# Mutating a nanobody against a DUF424 family protein

The target is a DUF424 family protein from Candidatus Thermoplasmatota.

Target sequence: MNQEGGDTVSQAKKICIKMYVVGNEIMVAACDAELVGKTLKDGDINFKVSKDFYYDIQGDMKMLEEHLQKATIANLVGERCVKCGVEMGLIMEENILIIDGVPHAQFALMI

Starting nanobody: QVQLQESGGGLVQPGGSLTLSCAASGYTFSIFAMGWFRQAPGKENEGVAAIITFDGRTTYADSVKGRFTISRDNAKDTVYLRMNSLKPEDTAIYYCASKTWESIPRGKYDYWGQGTQVTVSS

Structure prediction before any mutation:
């Protein structure tokens, strides 16, 4: 039997985030934590979920929301990250790409 | 890895029009933006126009606003530069370039085409 307490803390830290300030842009790269460092393969697509690009901190879904509220551009990988973007109205579902069963989506706001 | 191929350059009279094309291939999912740059003999390389690939937002150099239009065919990973009202000072080698998501913090376009000559002359 697993002795883990409820998964609240484990679930709370299920994403990786990296924020970049570049001129007037705030870019957020985020991925579901279990994806960092993996390569997603789908036909000719060979998408690496690079730790250097997506990982500065590991956090919960509330932290992701707070980062996305500030973001002017974002790159999201994974069911949790993309769902967050959809629920915030930042990602349109028709613009989600599935790579190796994993959703990937992007947004940019007017600046 | 991204590869870029320009086409459509040539000789045109002042006041004429020309459309350049740039086809991207390879790992095009990494592309955040594509743009056109130009370099005339004895001058610095200058940005002409750029487009963000997934939402179509565009920017233009002041010297070409109202005369040039950048556009993208999302289905073909191809950008176009429609150049109208061409002037002799538009004579240059035109380069297509792409900026990937990973290159945004570096502030540079990482992948470049070989260039296509545009000459505006009587």
């Amino acid at each position: 039997m697993n002795q883990e307490g409820g998964d609240t803390v484990s679930q709370a830290k299920k994403i990786c985030i990296k924020m970049y300030v570049v001129g007037n842009e705030i870019m957020v790269a985020a991925c579901d934590a279990e994806l960092v460092g993996k390569t997603l393969k789908d036909g000719d697509i060979n998408f690496k979920v690079s730790k250097d690009f997506y990982y500065d901190i590991q956090g919960d879904m509330k932290m992701l929301e707070e980062h996305l509220q500030k973001a002017t551009i974002a790159n999201l990988v994974g069911e949790r990250c993309v769902k967050c973007g959809v629920e915030m109205g930042l990602i349109m579902e028709e613009n989600i790409l599935i790579i190796d069963g994993v959703p990937h989506a992007q947004f940019a706001l007017m600046i | 890895q991204v590869q870029l191929q320009e086409s459509g350059g040539g000789l045109v009279q002042p006041g004429g029009s020309l459309t350049l094309s740039c086809a991207a291939s390879g790992y095009t999912f990494s592309i955040f933006a594509m743009g056109w740059f130009r370099q005339a003999p004895g001058k610095e390389n200058e940005g002409v126009a750029a487009i963000i690939t997934f939402d179509g937002r565009t920017t233009y150099a002041d010297s070409v606003k109202g005369r040039f239009t950048i556009s993208r065919d999302n289905a073909k990973d191809t950008v176009y530069l429609r150049m109208n009202s061409l002037k002799p000072e538009d004579t240059a080698i035109y380069y297509c370039a792409s900026k990937t998501w990973e290159s945004i913090p570096r502030g540079k376009y990482d992948y470049w085409g070989q260039g296509t000559q545009v000459t505006v002359s009587s």

All structures and binding outcomes here are computed predictions, not measurements.

## F32Y, F54T and P105I

Does the starting nanobody keep, gain or lose binding with F32Y, F54T and P105I? It is predicted to lose binding. Originally, binder Phe32 meets target Ile73, Phe54 lies against target Gln106, Phe107 and Ala108, and Pro105 meets target Tyr20. The variant cannot be placed reliably, so the cause is unclear. The start remains the reference, the design to beat.

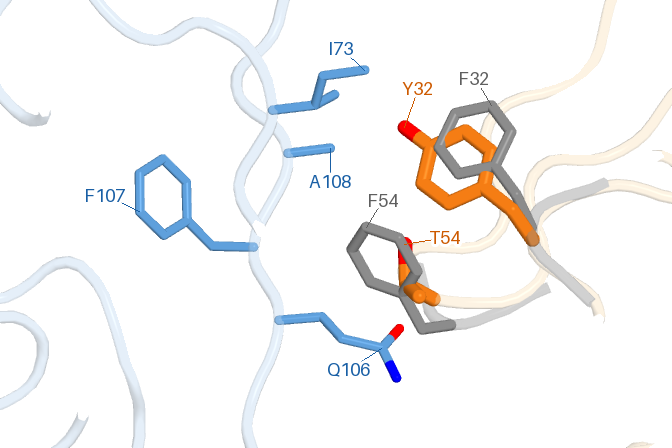
F54T and F32Y overlaid on the earlier pose, with old side chains gray, new ones orange, and target Ile73, Gln106, Phe107 and Ala108 blue. In every panel, a dashed line is a polar contact in that particular model; some don't hold up in repeat predictions, and the text doesn't count them.

## Y27E, F29Y and I104V

Does the binder attach better after Y27E, F29Y and I104V? Yes, the prediction improves, and this becomes the reference. Binder Phe29 touched target Leu97; Tyr29 adds Ile45, Phe47 and Ile99 and a hydrogen bond to Asp42. Binder Glu27 gives up most of Tyr27's contact with target Asn46 and Phe47, while Val104 still meets target Val22 and Met27. Tyrosine plausibly suits a greasy patch with a polar rim, though this step does not isolate it.

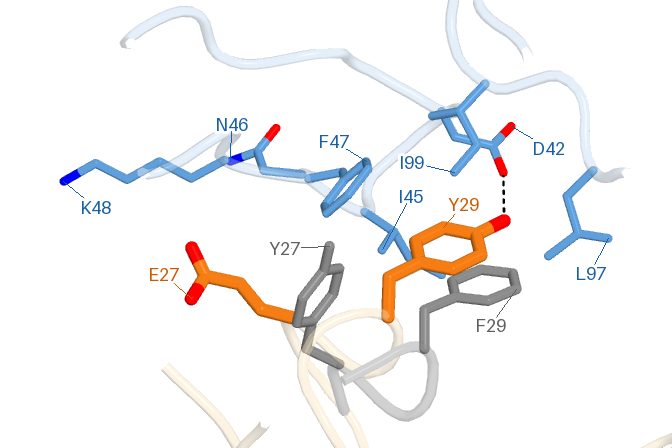
F29Y and Y27E near target Asp42, Ile45, Asn46, Phe47 and Leu97.

## E27H, W101T and V104Y

Do E27H, W101T and V104Y make binding tighter or looser? Much looser, by prediction, with no dependable pose. In the reference, binder Trp101 rests against target Met27, Phe53, Ile73, Asn75 and Gln106. Threonine probably cannot cover that surface, though the other mutations may contribute.

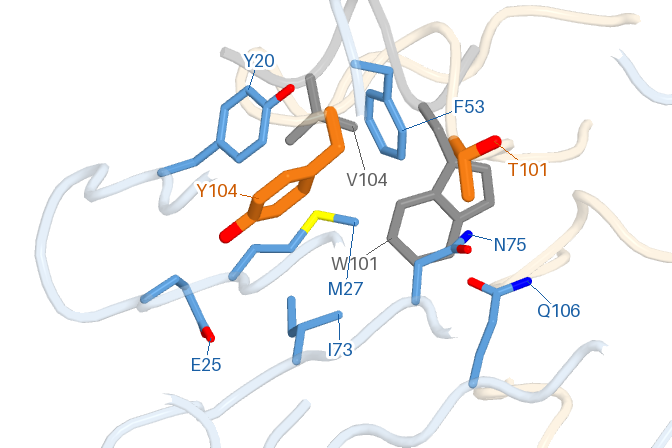
W101T and V104Y near target Tyr20, Met27, Phe53 and Ile73.

## G26S, T28L and F54L

Is binding kept, gained or lost with G26S, T28L and F54L? A loss is expected. Binder Gly26 and Thr28 only graze target Ile45, whereas Phe54 lies along target residues 106 to 108. The variant's placement is uncertain, and no single mutation can be blamed.

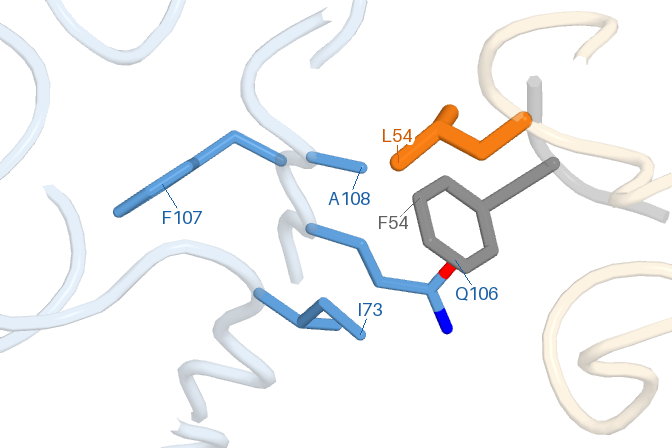
F54L beside target Ile73, Gln106, Phe107 and Ala108.

## W101E

Does W101E help the binder attach? No, predicted attachment is far weaker, and no reliable pose emerges. This step isolates binder Trp101. Glutamate removes its broad ring and would put a charge beside target Met27, Phe53 and Ile73, probably a poor trade on such a nonpolar surface.

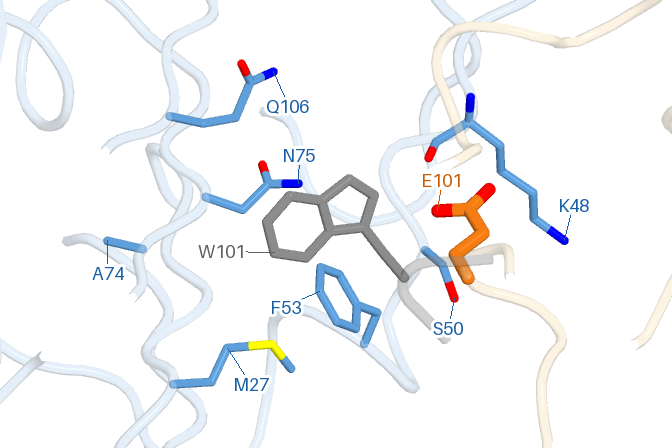
W101E overlaid on the earlier pose, near target Met27, Phe53, Asn75 and Gln106.

## R106E

Does the R106E variant bind more tightly or more loosely? Far more tightly in the prediction, making it the reference. Neither residue at binder position 106 steadily touches the target, so direct contacts do not explain the gain. Elsewhere, binder Glu27 gains packing and a salt bridge with target Lys48. The charge reversal may act through overall electrostatics or loop shape.

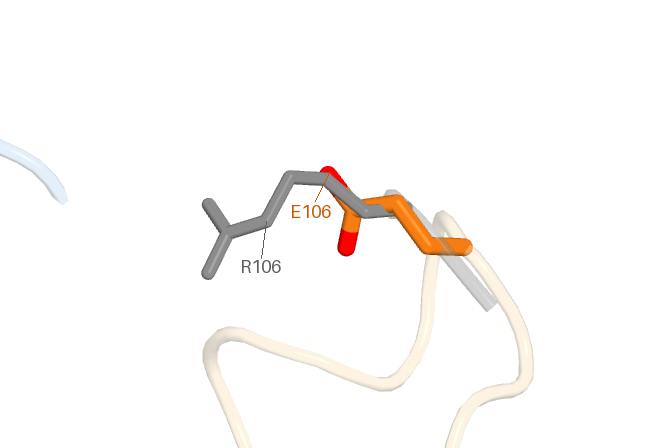
R106E, with no target residue close enough to draw.

## G26L

Does the binder keep, gain or lose binding with G26L? It is expected to bind about as well, and the reference stays. Like glycine, leucine only brushes target Ile45, so its bulk appears to add little. Binder Glu27 loses packing against target Lys48, and Pro105 against target Val22, without evident cost.

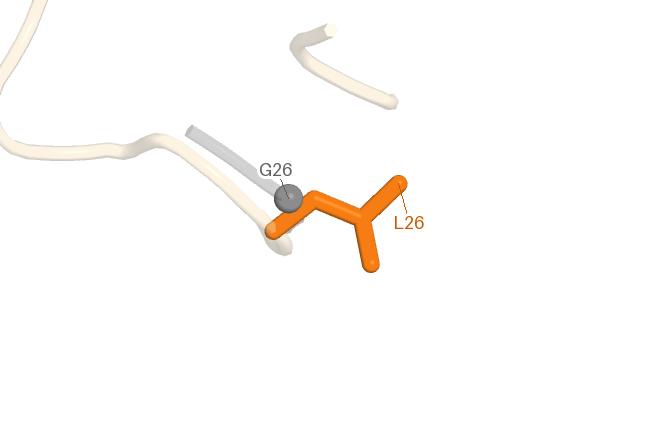
G26L, with no target residue near enough to show.

## T28V, Y29V and W101V

Is attachment better after T28V, Y29V and W101V? No, it is predicted to be far worse, with no trustworthy pose. The binder loses the Tyr29 ring from around target Phe47 and the Trp101 ring from around target Phe53. Valine is hydrophobic but probably too short to replace them.

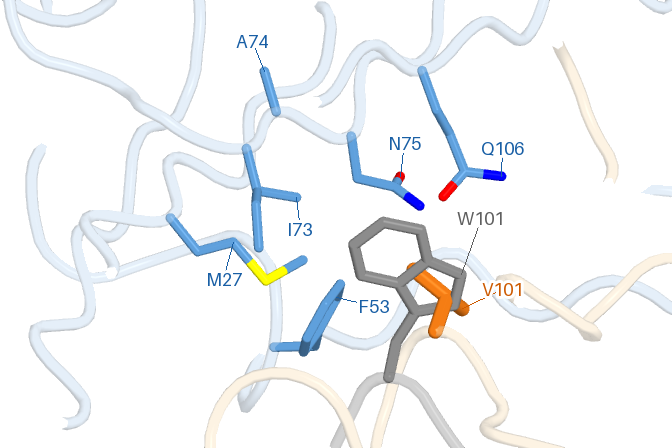
W101V near target Met27, Phe53, Ile73 and Gln106.

## F54Y

Does F54Y tighten or loosen binding? It loosens predicted binding greatly. Binder Tyr54 trades target Ala108 for Asn95 and hydrogen-bonds to the backbone of target Gln106. Other contacts appear too, but binder Glu27 loses target Lys48, and Tyr29 its bond to target Asp42. Accommodating the hydroxyl may shift the interface: a new hydrogen bond need not be a net gain.

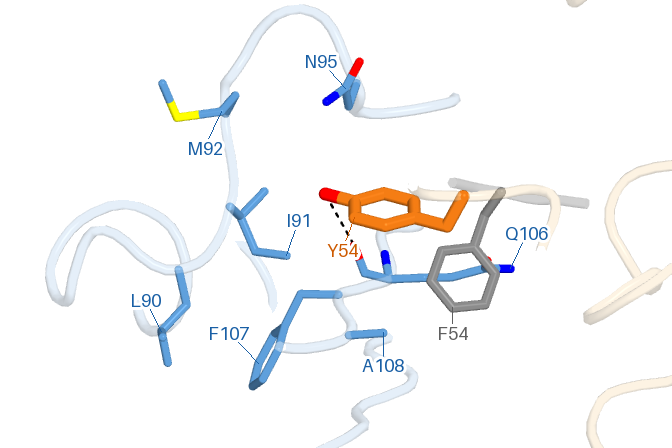
F54Y near target Asn95, Gln106, Phe107 and Ala108.

## D55K

Is binding kept, gained or lost with D55K? A large loss is predicted. Binder Asp55 skimmed target Ala108, while lysine lies against Ala108 and Met110. As in the previous step, the salt bridge to target Lys48 and the bond to Asp42 disappear despite gains elsewhere. The longer, positive side chain may change how the binder sits.

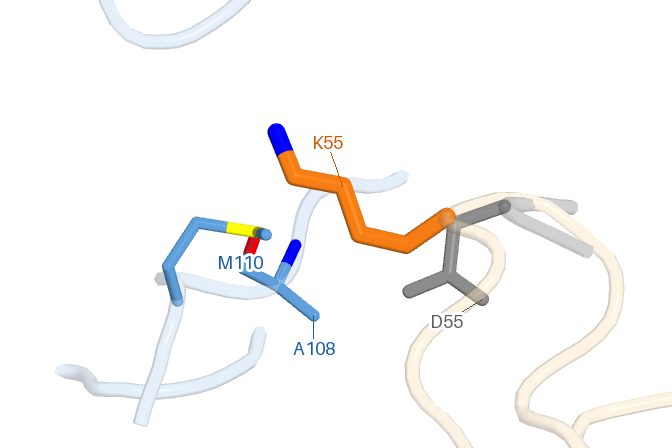
D55K beside target Ala108 and Met110.

## F32L, F54E and R57E

Does the binder attach better with F32L, F54E and R57E? No, modelled attachment is far weaker and the pose uncertain. Binder Phe32 and Arg57 made only light contact, so a plausible culprit is the charge replacing Phe54 against target Phe107 and Ala108, though it is not tested alone.

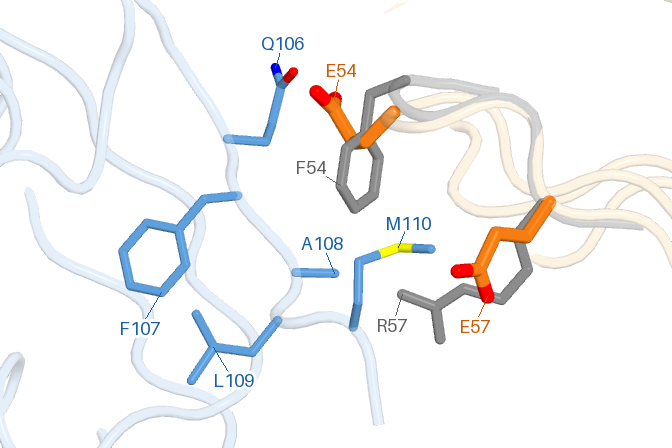
F54E and R57E overlaid on the earlier pose, along target Gln106 through Met110.

## G26K, F54W and E102H

Is binding tighter or looser with G26K, F54W and E102H? Much looser, according to the prediction, with no reliable placement. In the reference, binder Glu102 hydrogen-bonds to target Ser50 and touches Phe53. Histidine may disturb that, and tryptophan may overfill binder Phe54's site, but the effects cannot be separated.

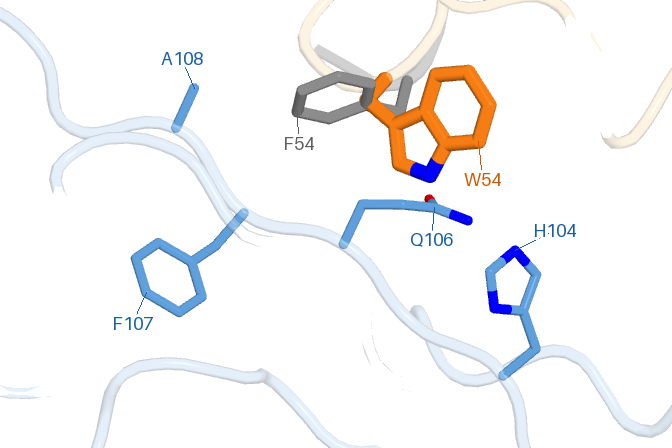
F54W overlaid on the earlier pose, near target His104, Gln106, Phe107 and Ala108.

## P105Y

Does the P105Y variant keep, gain or lose binding? It is expected to lose a great deal, and its pose is unresolved. Binder Pro105 nestles against target Tyr20, Val22 and Met27. Tyrosine may be too large there, or the loop may need proline's rigid backbone.

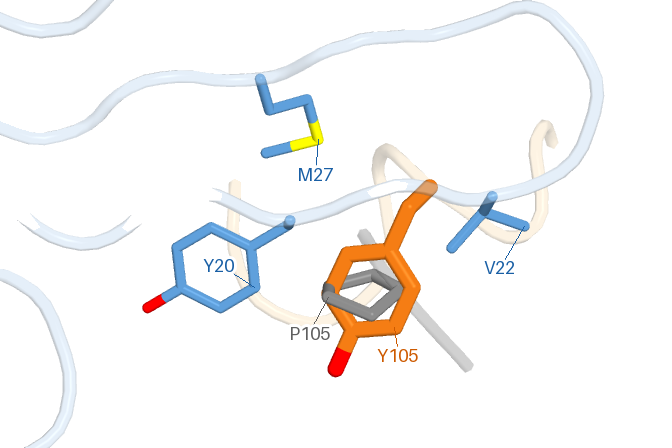
P105Y beside target Tyr20, Val22 and Met27.

## F54L, D55N and K99I

Is attachment better after F54L, D55N and K99I? Yes, predicted attachment improves, giving a new reference. Binder Leu54 keeps phenylalanine's partners and adds target Ile73. Binder Asn55 hydrogen-bonds to target Glu25, which aspartate's charge would tend to repel, while position 99 has no steady contact before or after.

Binder Glu27 and Tyr29 swap their polar links to target Lys48 and Asp42 for hydrogen bonds to Asn46 and Gln106, so the older links appear dispensable. F54L also featured in a losing step, so credit belongs to the combination.

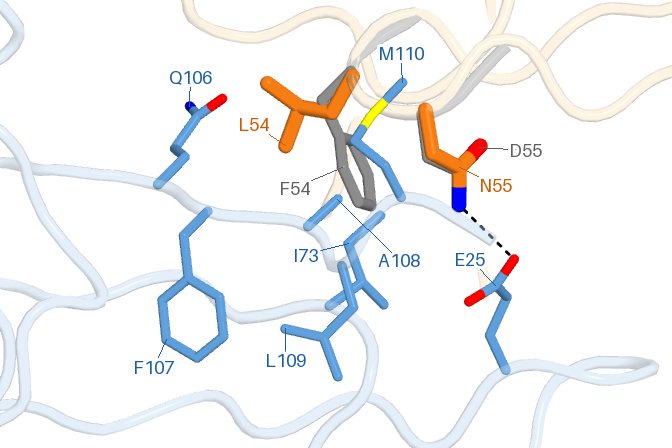
F54L and D55N, with the old binder overlaid on the new pose, near target Glu25, Ile73 and Ala108.

## L54F, W101F and S103G

Do L54F, W101F and S103G tighten or loosen binding? They loosen it sharply in the prediction, leaving no dependable pose. Phenylalanine served at binder position 54 earlier, and Ser103 has no steady contact. Suspicion falls on shrinking Trp101, which hydrogen-bonds to target Gln106, although glycine could also slacken the loop.

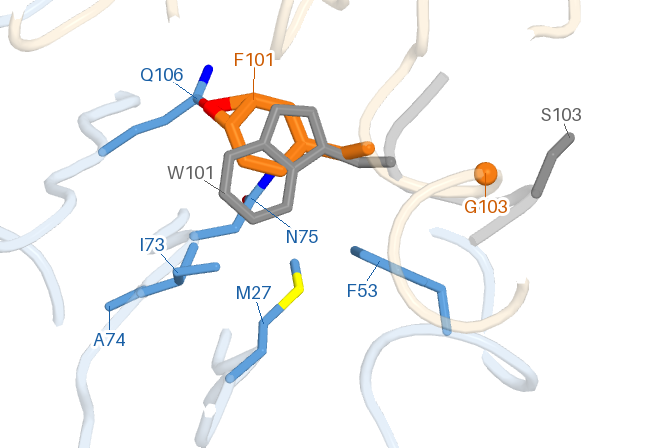
W101F and S103G near target Met27, Phe53, Asn75 and Gln106.

## E27V, Y29R and I52P

Is binding kept, gained or lost with E27V, Y29R and I52P? A large loss is computed. Binder Val27 trades a hydrogen bond for packing along target residues 45 to 47, and Arg29 leaves target Ile45 but bonds to His104. Binder Pro52 loses isoleucine's contact with target Glu25, Asn55's bond to it goes, and Leu54 leaves target Ile73. Proline may distort this loop, outweighing the new contacts.

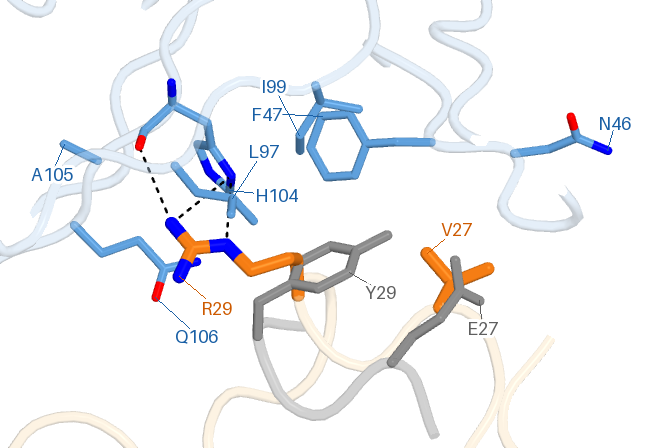
Y29R and E27V near target Asn46, Phe47, Leu97 and His104.

## E27Y, L54Y and P105W

Does the binder attach better with E27Y, L54Y and P105W? No, it is predicted to attach far less well and cannot be placed with confidence. The replaced residues met target Asn46, the Phe107 patch and Tyr20, respectively. The result echoes earlier single-mutation losses with tyrosine at binder position 54 and a large ring at 105.

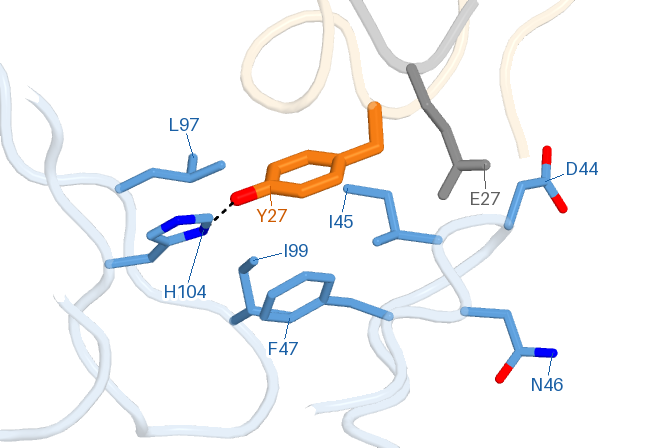
E27Y near target Asp44, Ile45, Asn46 and Phe47.

## The resulting nanobody

The best design carries Y27E, F29Y, F54L, D55N, K99I, I104V and R106E. Its predicted binding is far better than the start's, and its interface is modelled with confidence.

Final sequence: QVQLQESGGGLVQPGGSLTLSCAASGETYSIFAMGWFRQAPGKENEGVAAIITLNGRTTYADSVKGRFTISRDNAKDTVYLRMNSLKPEDTAIYYCASITWESVPEGKYDYWGQGTQVTVSS

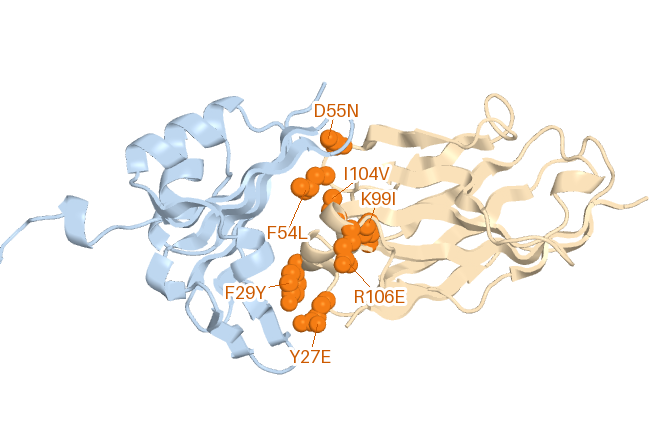
The final complex, with the target pale blue, the binder pale orange and side chains that differ from the start as orange spheres.

## What this target wants

The predictions favor tryptophan at binder position 101, spread over target Met27, Phe53 and Ile73 and bonded to Gln106. Nearby, they favor compact binder residues, Val104 and Pro105, against target Val22, Met27 and Tyr20.

Binder position 54 suits leucine or phenylalanine along target residues 106 to 108. In combination with other mutations, the predictions also favor binder Tyr29 on target Ile45, Phe47 and Leu97, and neutral Asn55 by target Glu25, which binder Ile52 touches and Arg57 salt-bridges. Glutamate is strongly preferred to arginine at binder position 106, despite making no steady contact.

The clearest things to avoid in the binder are glutamate at 101, tyrosine at 54 or 105, and lysine at 55, each of which alone brings a large predicted loss.